Interviewer: The target is a predicted thioesterase from Streptococcus henryi.

Target sequence: MSIFIKHYHTNLEHSAQAMGSGTLQVLSTPSLVAFMENATLSAIEDKISNQETSVGTRMEINHLAASKIGNTIKVVVTEISNNGRQFLFTIEAYDDNKLIGTAKHTRVKVDIDRFLAKVN

Starting binder: SSAMTIVIEFDPDSPYGISYIPLVLDFLVLYEQIGSPEEAARAFVKRFKERPEVKKMSPEKREKLLEELAKNTFKRNFGLDPDFLLKLLKS

The predicted pose of the binder on its target:
């Protein structure tokens, strides 16, 4: 069951391999994680006030299959649970109809000013 | 090809004001391009030191952050020795 879907077009910026290496260009794991995290941000955008943000506190990802650069990745958020401060996500990613990744992800709602004050 | 599982986790109430996820992604980019966890760690620590949010931290806080990241993520997912990473920070 899908709660939220977002599509991501891939290009050489998202490649695991160095540009011009002469090897087949495939989607990098860090790019897949970034797409999944972005999808979760989009899925809860209307639940976060202007004074708040969400911070990713856990990511468990399984990158299951290669995907050619140039393909479009469909990210599907299949579950969201919310306990007021935490959001828990179950995520799948597809290249066409092929499952290429799964994830469990946690985001925590924080006050922007209070959270950034910790950097000092 | 082979499946890869990575687990990244940190306490949102920790004193650092940052998520570990972007830091680990920076390492993964380097790791996929270089292929050696140790060489990727060398490149990663150079970049880690230059991040604006890290440069604002005291040397003590920066060291504790890297130690925590090393123990919670780099050792667990890539077999990297936290002491190796801390040496790189100090060099």
């Amino acid at each position: 069951m899908s709660i939220f879907i977002k599509h991501y077009h891939t290009n050489l910026e998202h490649s695991a391999q160095a540009m011009g290496s002469g090897t087949l260009q495939v989607l990098s794991t860090p790019s897949l994680v970034a797409f999944m995290e972005n999808a979760t941000l989009s899925a809860i955008e209307d639940k976060i006030s202007n004074q708040e943000t969400s911070v990713g506190t856990r990511m468990e990802i399984n990158h299951l299959a290669a995907s050619k650069i140039g393909n479009t990745i469909k990210v599907v958020v299949t579950e969201i649970s919310n306990n007021g401060r935490q959001f828990l996500f179950t995520i799948e990613a597809y290249d066409d109809n092929k499952l290429i990744g799964t994830a469990k992800h946690t985001r925590v709602k924080v006050d922007i000013d209070r959270f950034l004050a910790k950097v000092n | 090809s082979s499946a890869m599982t990575i687990v990244i986790e940190f306490d949102p109430d920790s004193p650092y004001g940052i998520s570990y996820i972007p830091l680990v992604l920076d390492f993964l980019v380097l790791y996929e391009q270089i292929g050696s966890p140790e060489e990727a760690a060398r490149a990663f620590v150079k970049r880690f030191k230059e991040r604006p949010e890290v440069k604002k931290m005291s040397p003590e806080k920066r060291e504790k952050l890297l130690e925590e990241l090393a123990k919670n993520t780099f050792k667990r997912n890539f077999g990297l020795d936290p002491d190796f990473l801390l040496k790189l920070l100090k060099s």

Designer: Every structure and binding outcome here comes from computation, and none from measurement.

Interviewer: The first mutant combines I6→F, F10→Y and L85→F. Binder I6 and F10 form backbone hydrogen bonds with target I61 and T57, F10 also touches V55, and L85 has no steady contact.

Designer: It ranks far worse. Both bonds survive, and F6 adds contacts with target T29 and V33. The larger rings may crowd the interface, but no mutation is isolated.

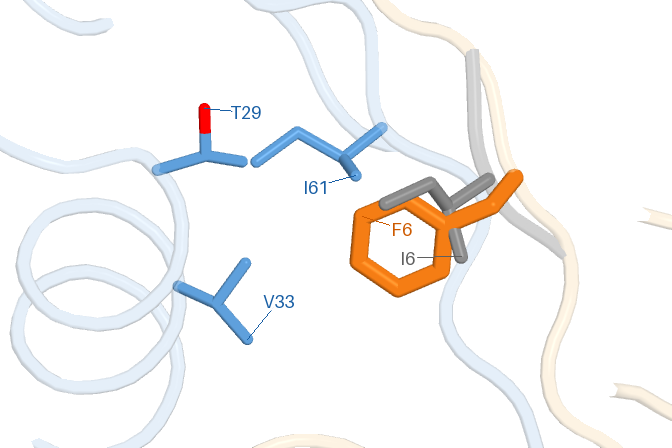
I6→F beside target T29, V33 and I61, with the old side chain gray, the new one orange and target residues blue. In every panel, a dashed line is a polar contact in that particular model; the text counts only contacts that most of the models share.

Interviewer: What about I18→V, at a loop residue grazing target F115 and V119?

Designer: That is predicted to be neutral. Valine grazes the same residues, so the missing carbon seems to matter little.

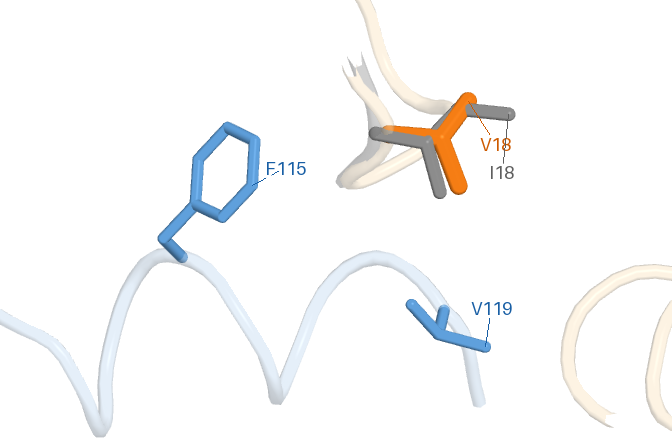
I18→V with target F115 and V119.

Interviewer: And E9→M, D13→Q and S14→Q? Binder E9 and D13 form salt bridges with target R58 and R85, and S14 hydrogen-bonds to K118.

Designer: Predicted binding is worse. Those interactions vanish, as do binder P12's contacts. Removing acids that face arginines is a plausible cause.

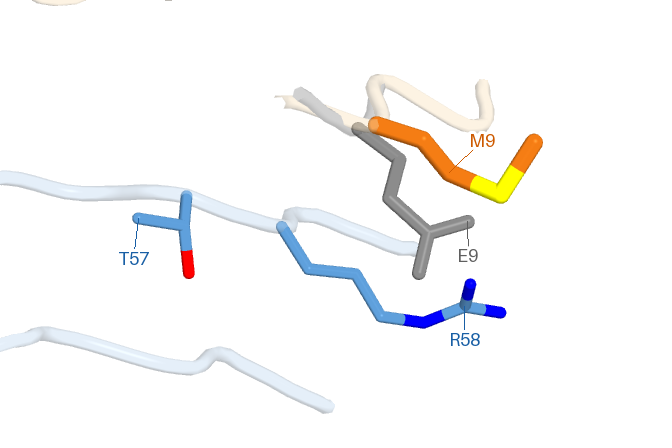
E9→M with target T57 and R58.

Interviewer: P15→L changes a loop residue that only brushes target K118.

Designer: It ranks better and becomes the parent sequence. Leucine reaches target V55 and F115, probably covering greasy surface that proline missed, while binder F10 loses its side-chain packing.

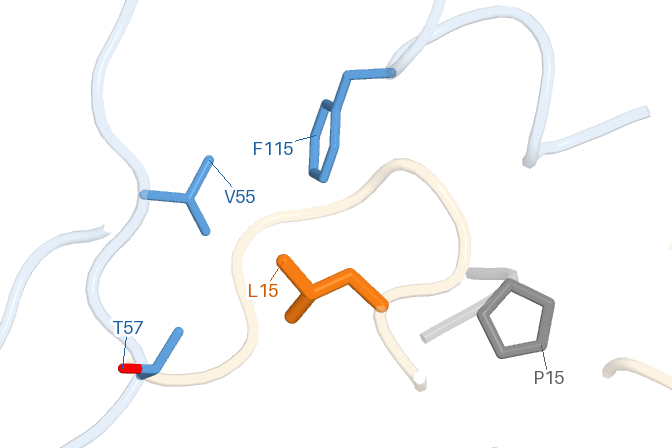
P15→L with target V55, T57 and F115, the old binder laid onto the new pose.

Interviewer: Then L15→Q, at the leucine touching target V55 and F115?

Designer: This is predicted to be deleterious. Glutamine leaves both and merely skims target K118, suggesting that the site rewards hydrophobic character over length.

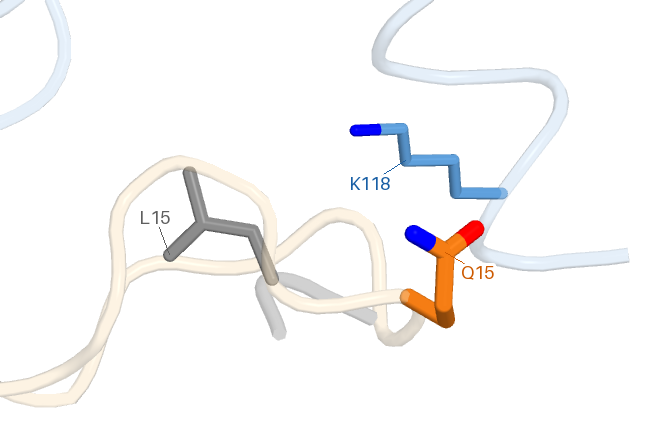
L15→Q with target K118, the old binder laid onto the new pose.

Interviewer: How does I21→V fare? Binder I21, in the first helix, rests against target E37 and G56.

Designer: It ranks far worse. Valine keeps E37 but loses G56, so isoleucine's extra carbon may help seat the helix.

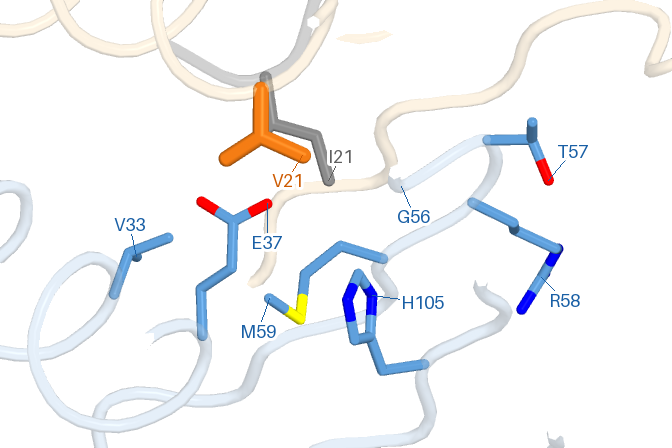
I21→V with target V33, E37, G56, T57, R58, M59 and H105.

Interviewer: And I6→L, at the strand residue bonded to target I61's backbone?

Designer: The ranking is about the same. Leucine keeps the bond and adds side-chain contact with I61, while binder P12 and E32 lose some packing. The parent sequence stays.

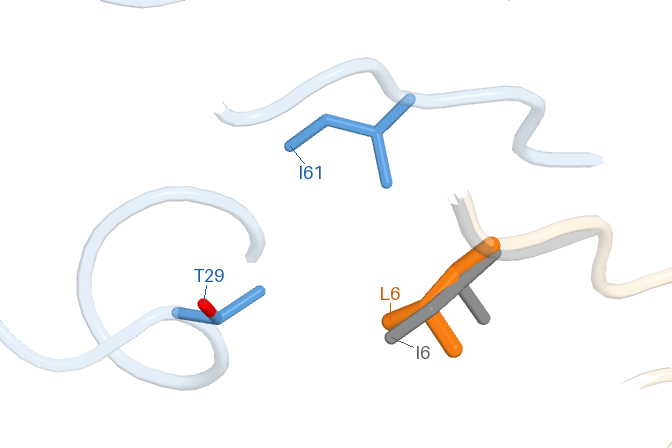
I6→L with target T29 and I61.

Interviewer: Take E9→H, L28→I and K61→Q. Binder E9 pairs with target R58, L28 touches P30, and K61 hydrogen-bonds to the backbone of K118 and N120.

Designer: It is predicted to bind much worse. I28 still meets target P30, but the salt bridge and the lysine's bonds are gone. Any of these mutations could contribute.

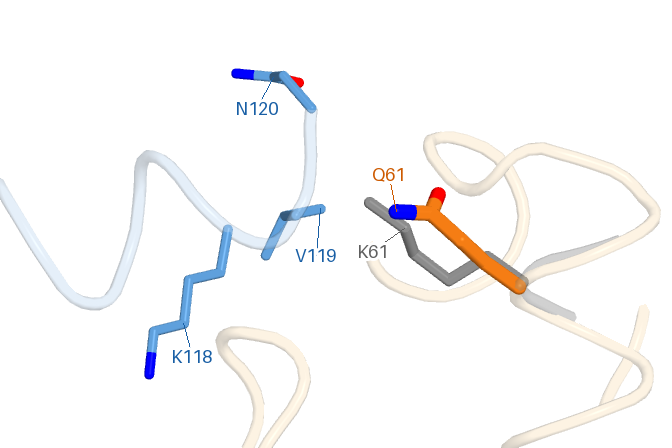
K61→Q with target K118, V119 and N120.

Interviewer: What of V7→F, D13→F and Y16→P? Binder V7 touches target E60, D13 pairs with R85, and Y16 brushes K118 and V119.

Designer: The mutant ranks far worse. F7 gains target R58 and P16 settles against K118, but the R85 salt bridge goes and binder L15 leaves target F115. The loop may be distorted.

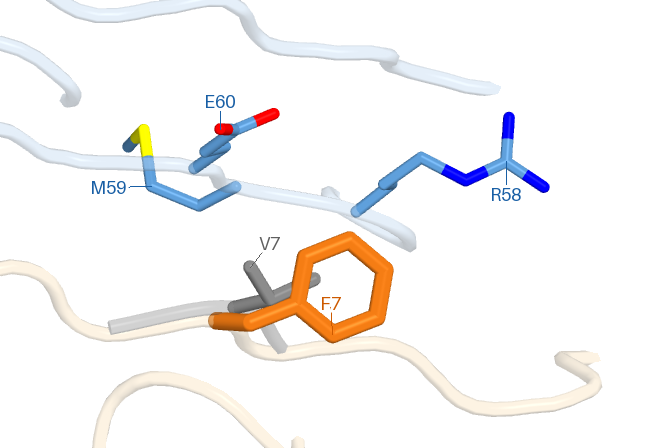
V7→F with target R58, M59 and E60.

Interviewer: Consider E9→I, F10→Y and K56→A. Binder E9 pairs with target R58, F10 bonds to T57's backbone, and K56 grazes V119.

Designer: Together they are predicted to be strongly deleterious. Y10 keeps the backbone bond, and A56 remains peripheral. I9 touches target R58 without balancing its charge, which may explain part of the drop.

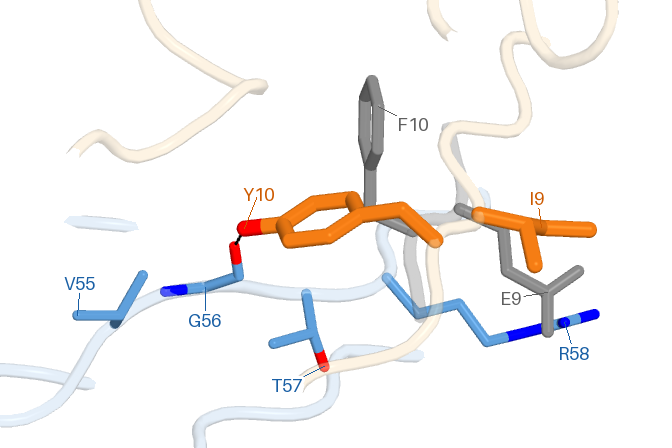
F10→Y and E9→I with target V55, G56, T57 and R58.

Interviewer: And I8→Y, L15→Q and Y16→F? Binder I8 touches target M59 and bonds to its backbone, L15 covers V55 and F115, and Y16 skims K118 and V119.

Designer: This ranks far worse. Y8 adds contact with target R58, F16 changes little, and Q15 abandons the hydrophobic patch. L15→Q ranks worse alone, though less severely, so the others probably add to the cost.

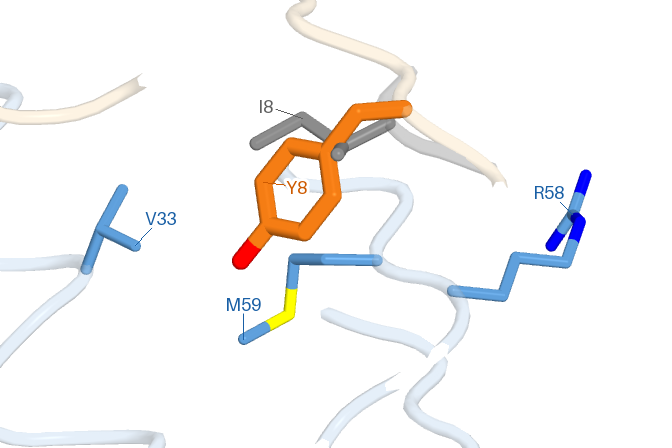
I8→Y with target V33, R58 and M59.

Interviewer: How about I8→K, E9→H and L28→F, at residues meeting target M59, R58 and P30, respectively?

Designer: Predicted binding is far worse, and the binder cannot be placed reliably. A charge at a hydrophobic strand position could be disruptive, but there are no dependable contacts to interpret.

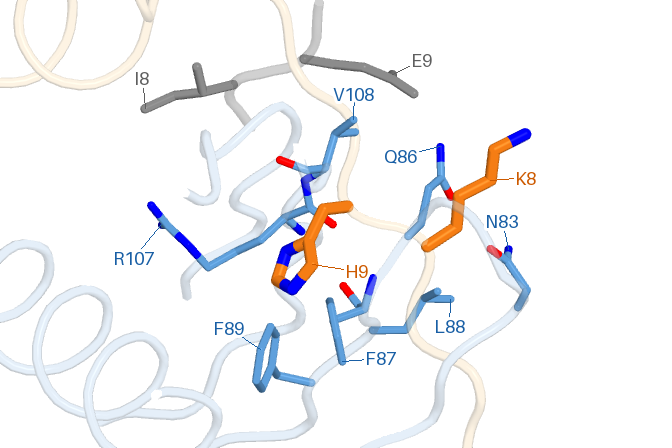
I8→K and E9→H laid onto the earlier design's pose, with target N83, Q86, F87, L88, F89, R107 and V108.

Interviewer: What does I18→V do now that L15 is present? Binder I18 lightly touches target V55, F115 and V119.

Designer: Again it is predicted to be neutral and is not kept. Valine loses only the faint V55 contact at that position, consistent with a peripheral role.

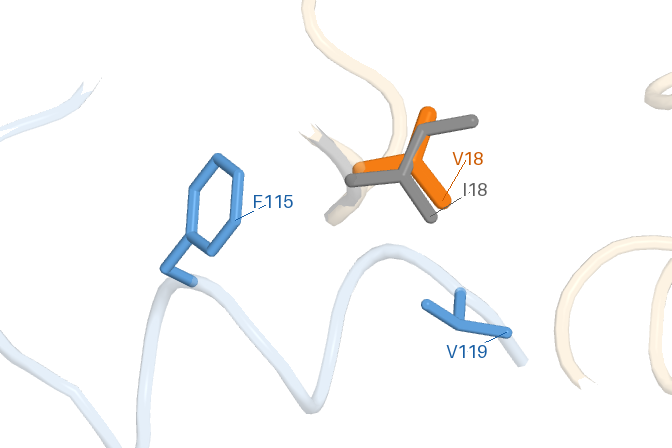
I18→V with target F115 and V119.

Interviewer: And L28→I alone, where the binder's first helix meets target P30?

Designer: It ranks far worse. Isoleucine still touches P30, while binder P12, L25 and E32 lose contacts with target T57, A34 and S28. Branching near the backbone may shift the helix, and this mutation could account for the earlier triple mutant's drop.

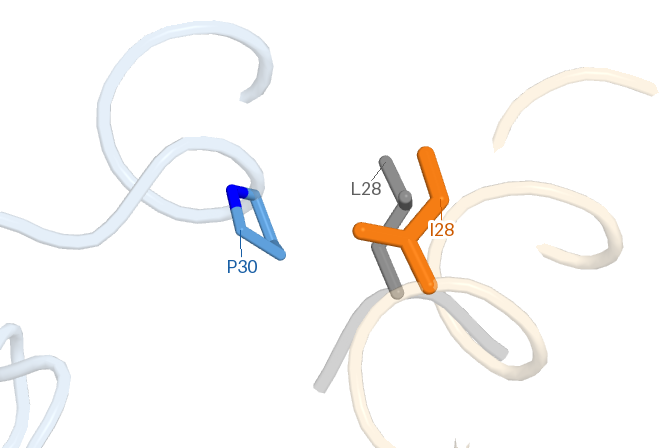
L28→I with target P30.

Interviewer: Next come F10→A, L15→T and I21→F. Binder F10 bonds to target T57's backbone, L15 touches V55 and F115, and I21 touches E37 and G56.

Designer: The combination is predicted to bind much worse. A10 keeps its bond, but T15 leaves the hydrophobic patch. F21 reaches further, to target R58, M59 and H105, perhaps displacing binder I8, which loses its packing against M59.

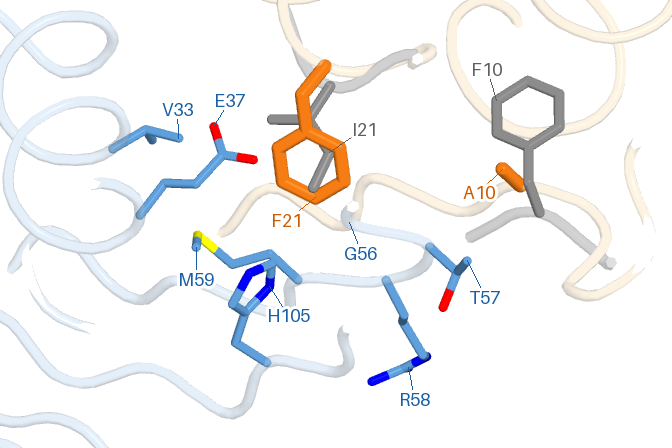
I21→F and F10→A with target V33, E37, G56, T57, R58, M59 and H105.

Interviewer: What about F10→P, at that backbone bond to target T57?

Designer: It ranks worse. Proline touches T57, but the bond is lost, presumably because proline has no amide hydrogen to donate.

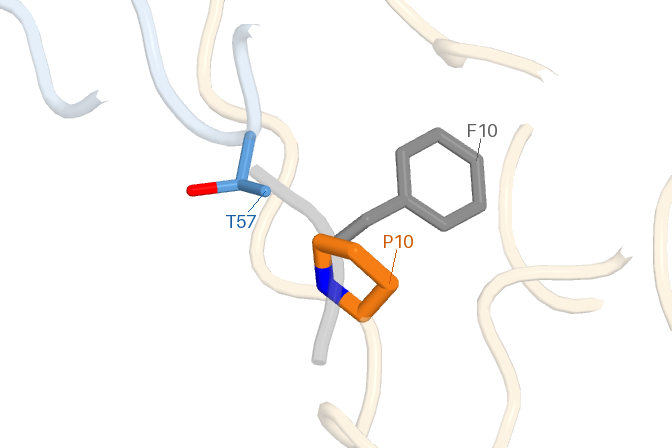
F10→P with target T57.

Interviewer: And F10→A alone, at the same residue bonded to target T57?

Designer: This is predicted to be beneficial and becomes the parent sequence. Alanine keeps the bond, and no new contact explains the gain. With L15 present, the ring may have been unnecessary bulk.

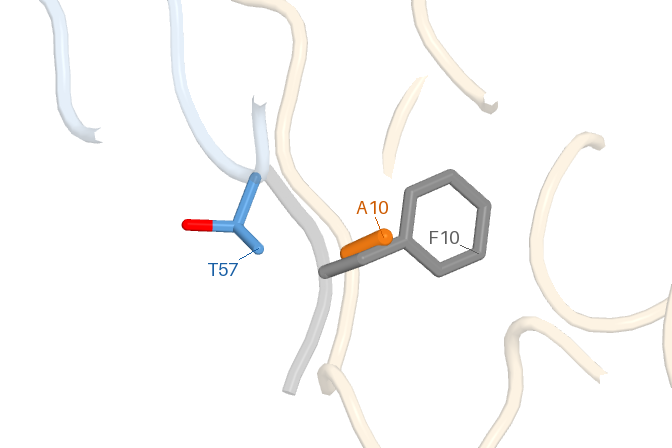
F10→A with target T57.

Interviewer: Consider P12→K, L25→P and E32→A. Binder P12 touches target T57, L25 covers P30, V33 and A34, and E32 hydrogen-bonds to T29.

Designer: It ranks far worse, with no trustworthy bound arrangement. Proline may break the helix, and alanine cannot make glutamate's side-chain bonds, but their effects cannot be separated.

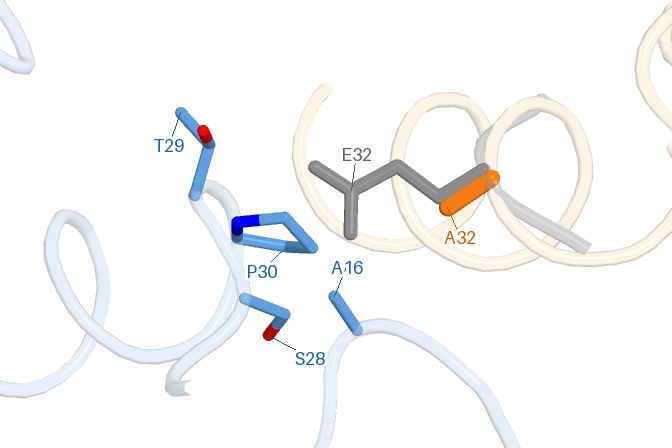
E32→A laid onto the earlier design's pose, with target A16, S28, T29 and P30.

Interviewer: What about A3→G, I6→L and I18→V? Binder A3 touches target L64, I6 bonds to I61's backbone, and I18 grazes F115 and V119.

Designer: The mutant ranks better and is kept. G3 forms a backbone bond with target H63, L6 nestles against I61, and V18 stays peripheral. Binder S1 gains bonds to target T29 and H63, and S2 touches A65. Glycine may let the strand pairing extend, since the other mutations ranked neutral singly on earlier parent sequences, but A3→G is never isolated.

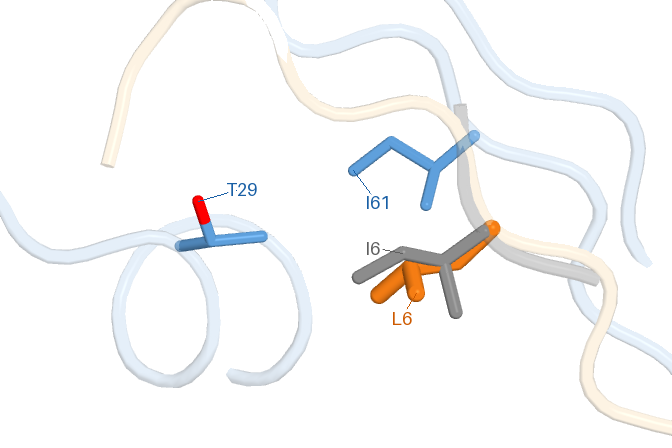
I6→L with target T29 and I61.

Interviewer: Which design is best overall?

Designer: That one, carrying A3→G, I6→L, F10→A, P15→L and I18→V. It ranks far better than the start, with a confidently predicted interface.

Final binder: SSGMTLVIEADPDSLYGVSYIPLVLDFLVLYEQIGSPEEAARAFVKRFKERPEVKKMSPEKREKLLEELAKNTFKRNFGLDPDFLLKLLKS

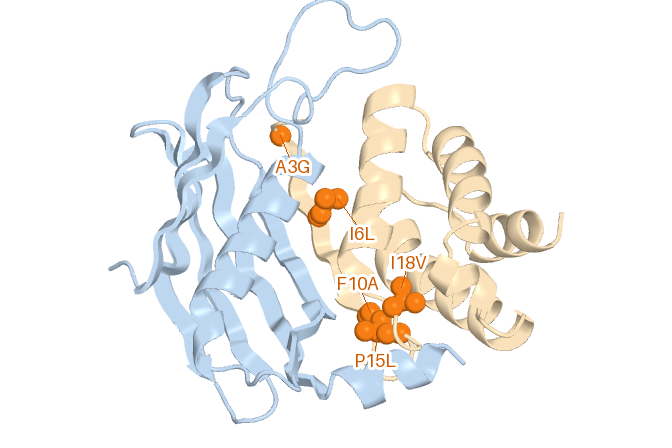
The final complex, target pale blue and binder pale orange, with side chains that differ from the start as orange spheres.

Interviewer: So what does this target want from a binder?

Designer: The predictions favor a strand whose backbone pairs with target T57, M59, I61 and H63. Along it, they favor alanine over phenylalanine or proline at binder position 10, and accept isoleucine or leucine at 6. In the following loop, they favor leucine at 15, against target F115, over proline or glutamine, while 18 tolerates either isoleucine or valine.

The binder's first helix is sensitive to shape: I21 beside target G56 and L28 on target P30 both rank far above close chemical relatives. Binder I8, L25 and the polar anchors E9, D13, E32 and K61 also look worth keeping, though they change only in combinations. The predictions argue against breaking the strand pairing, removing acids opposite target arginines, or adding aromatic bulk simply to gain contacts.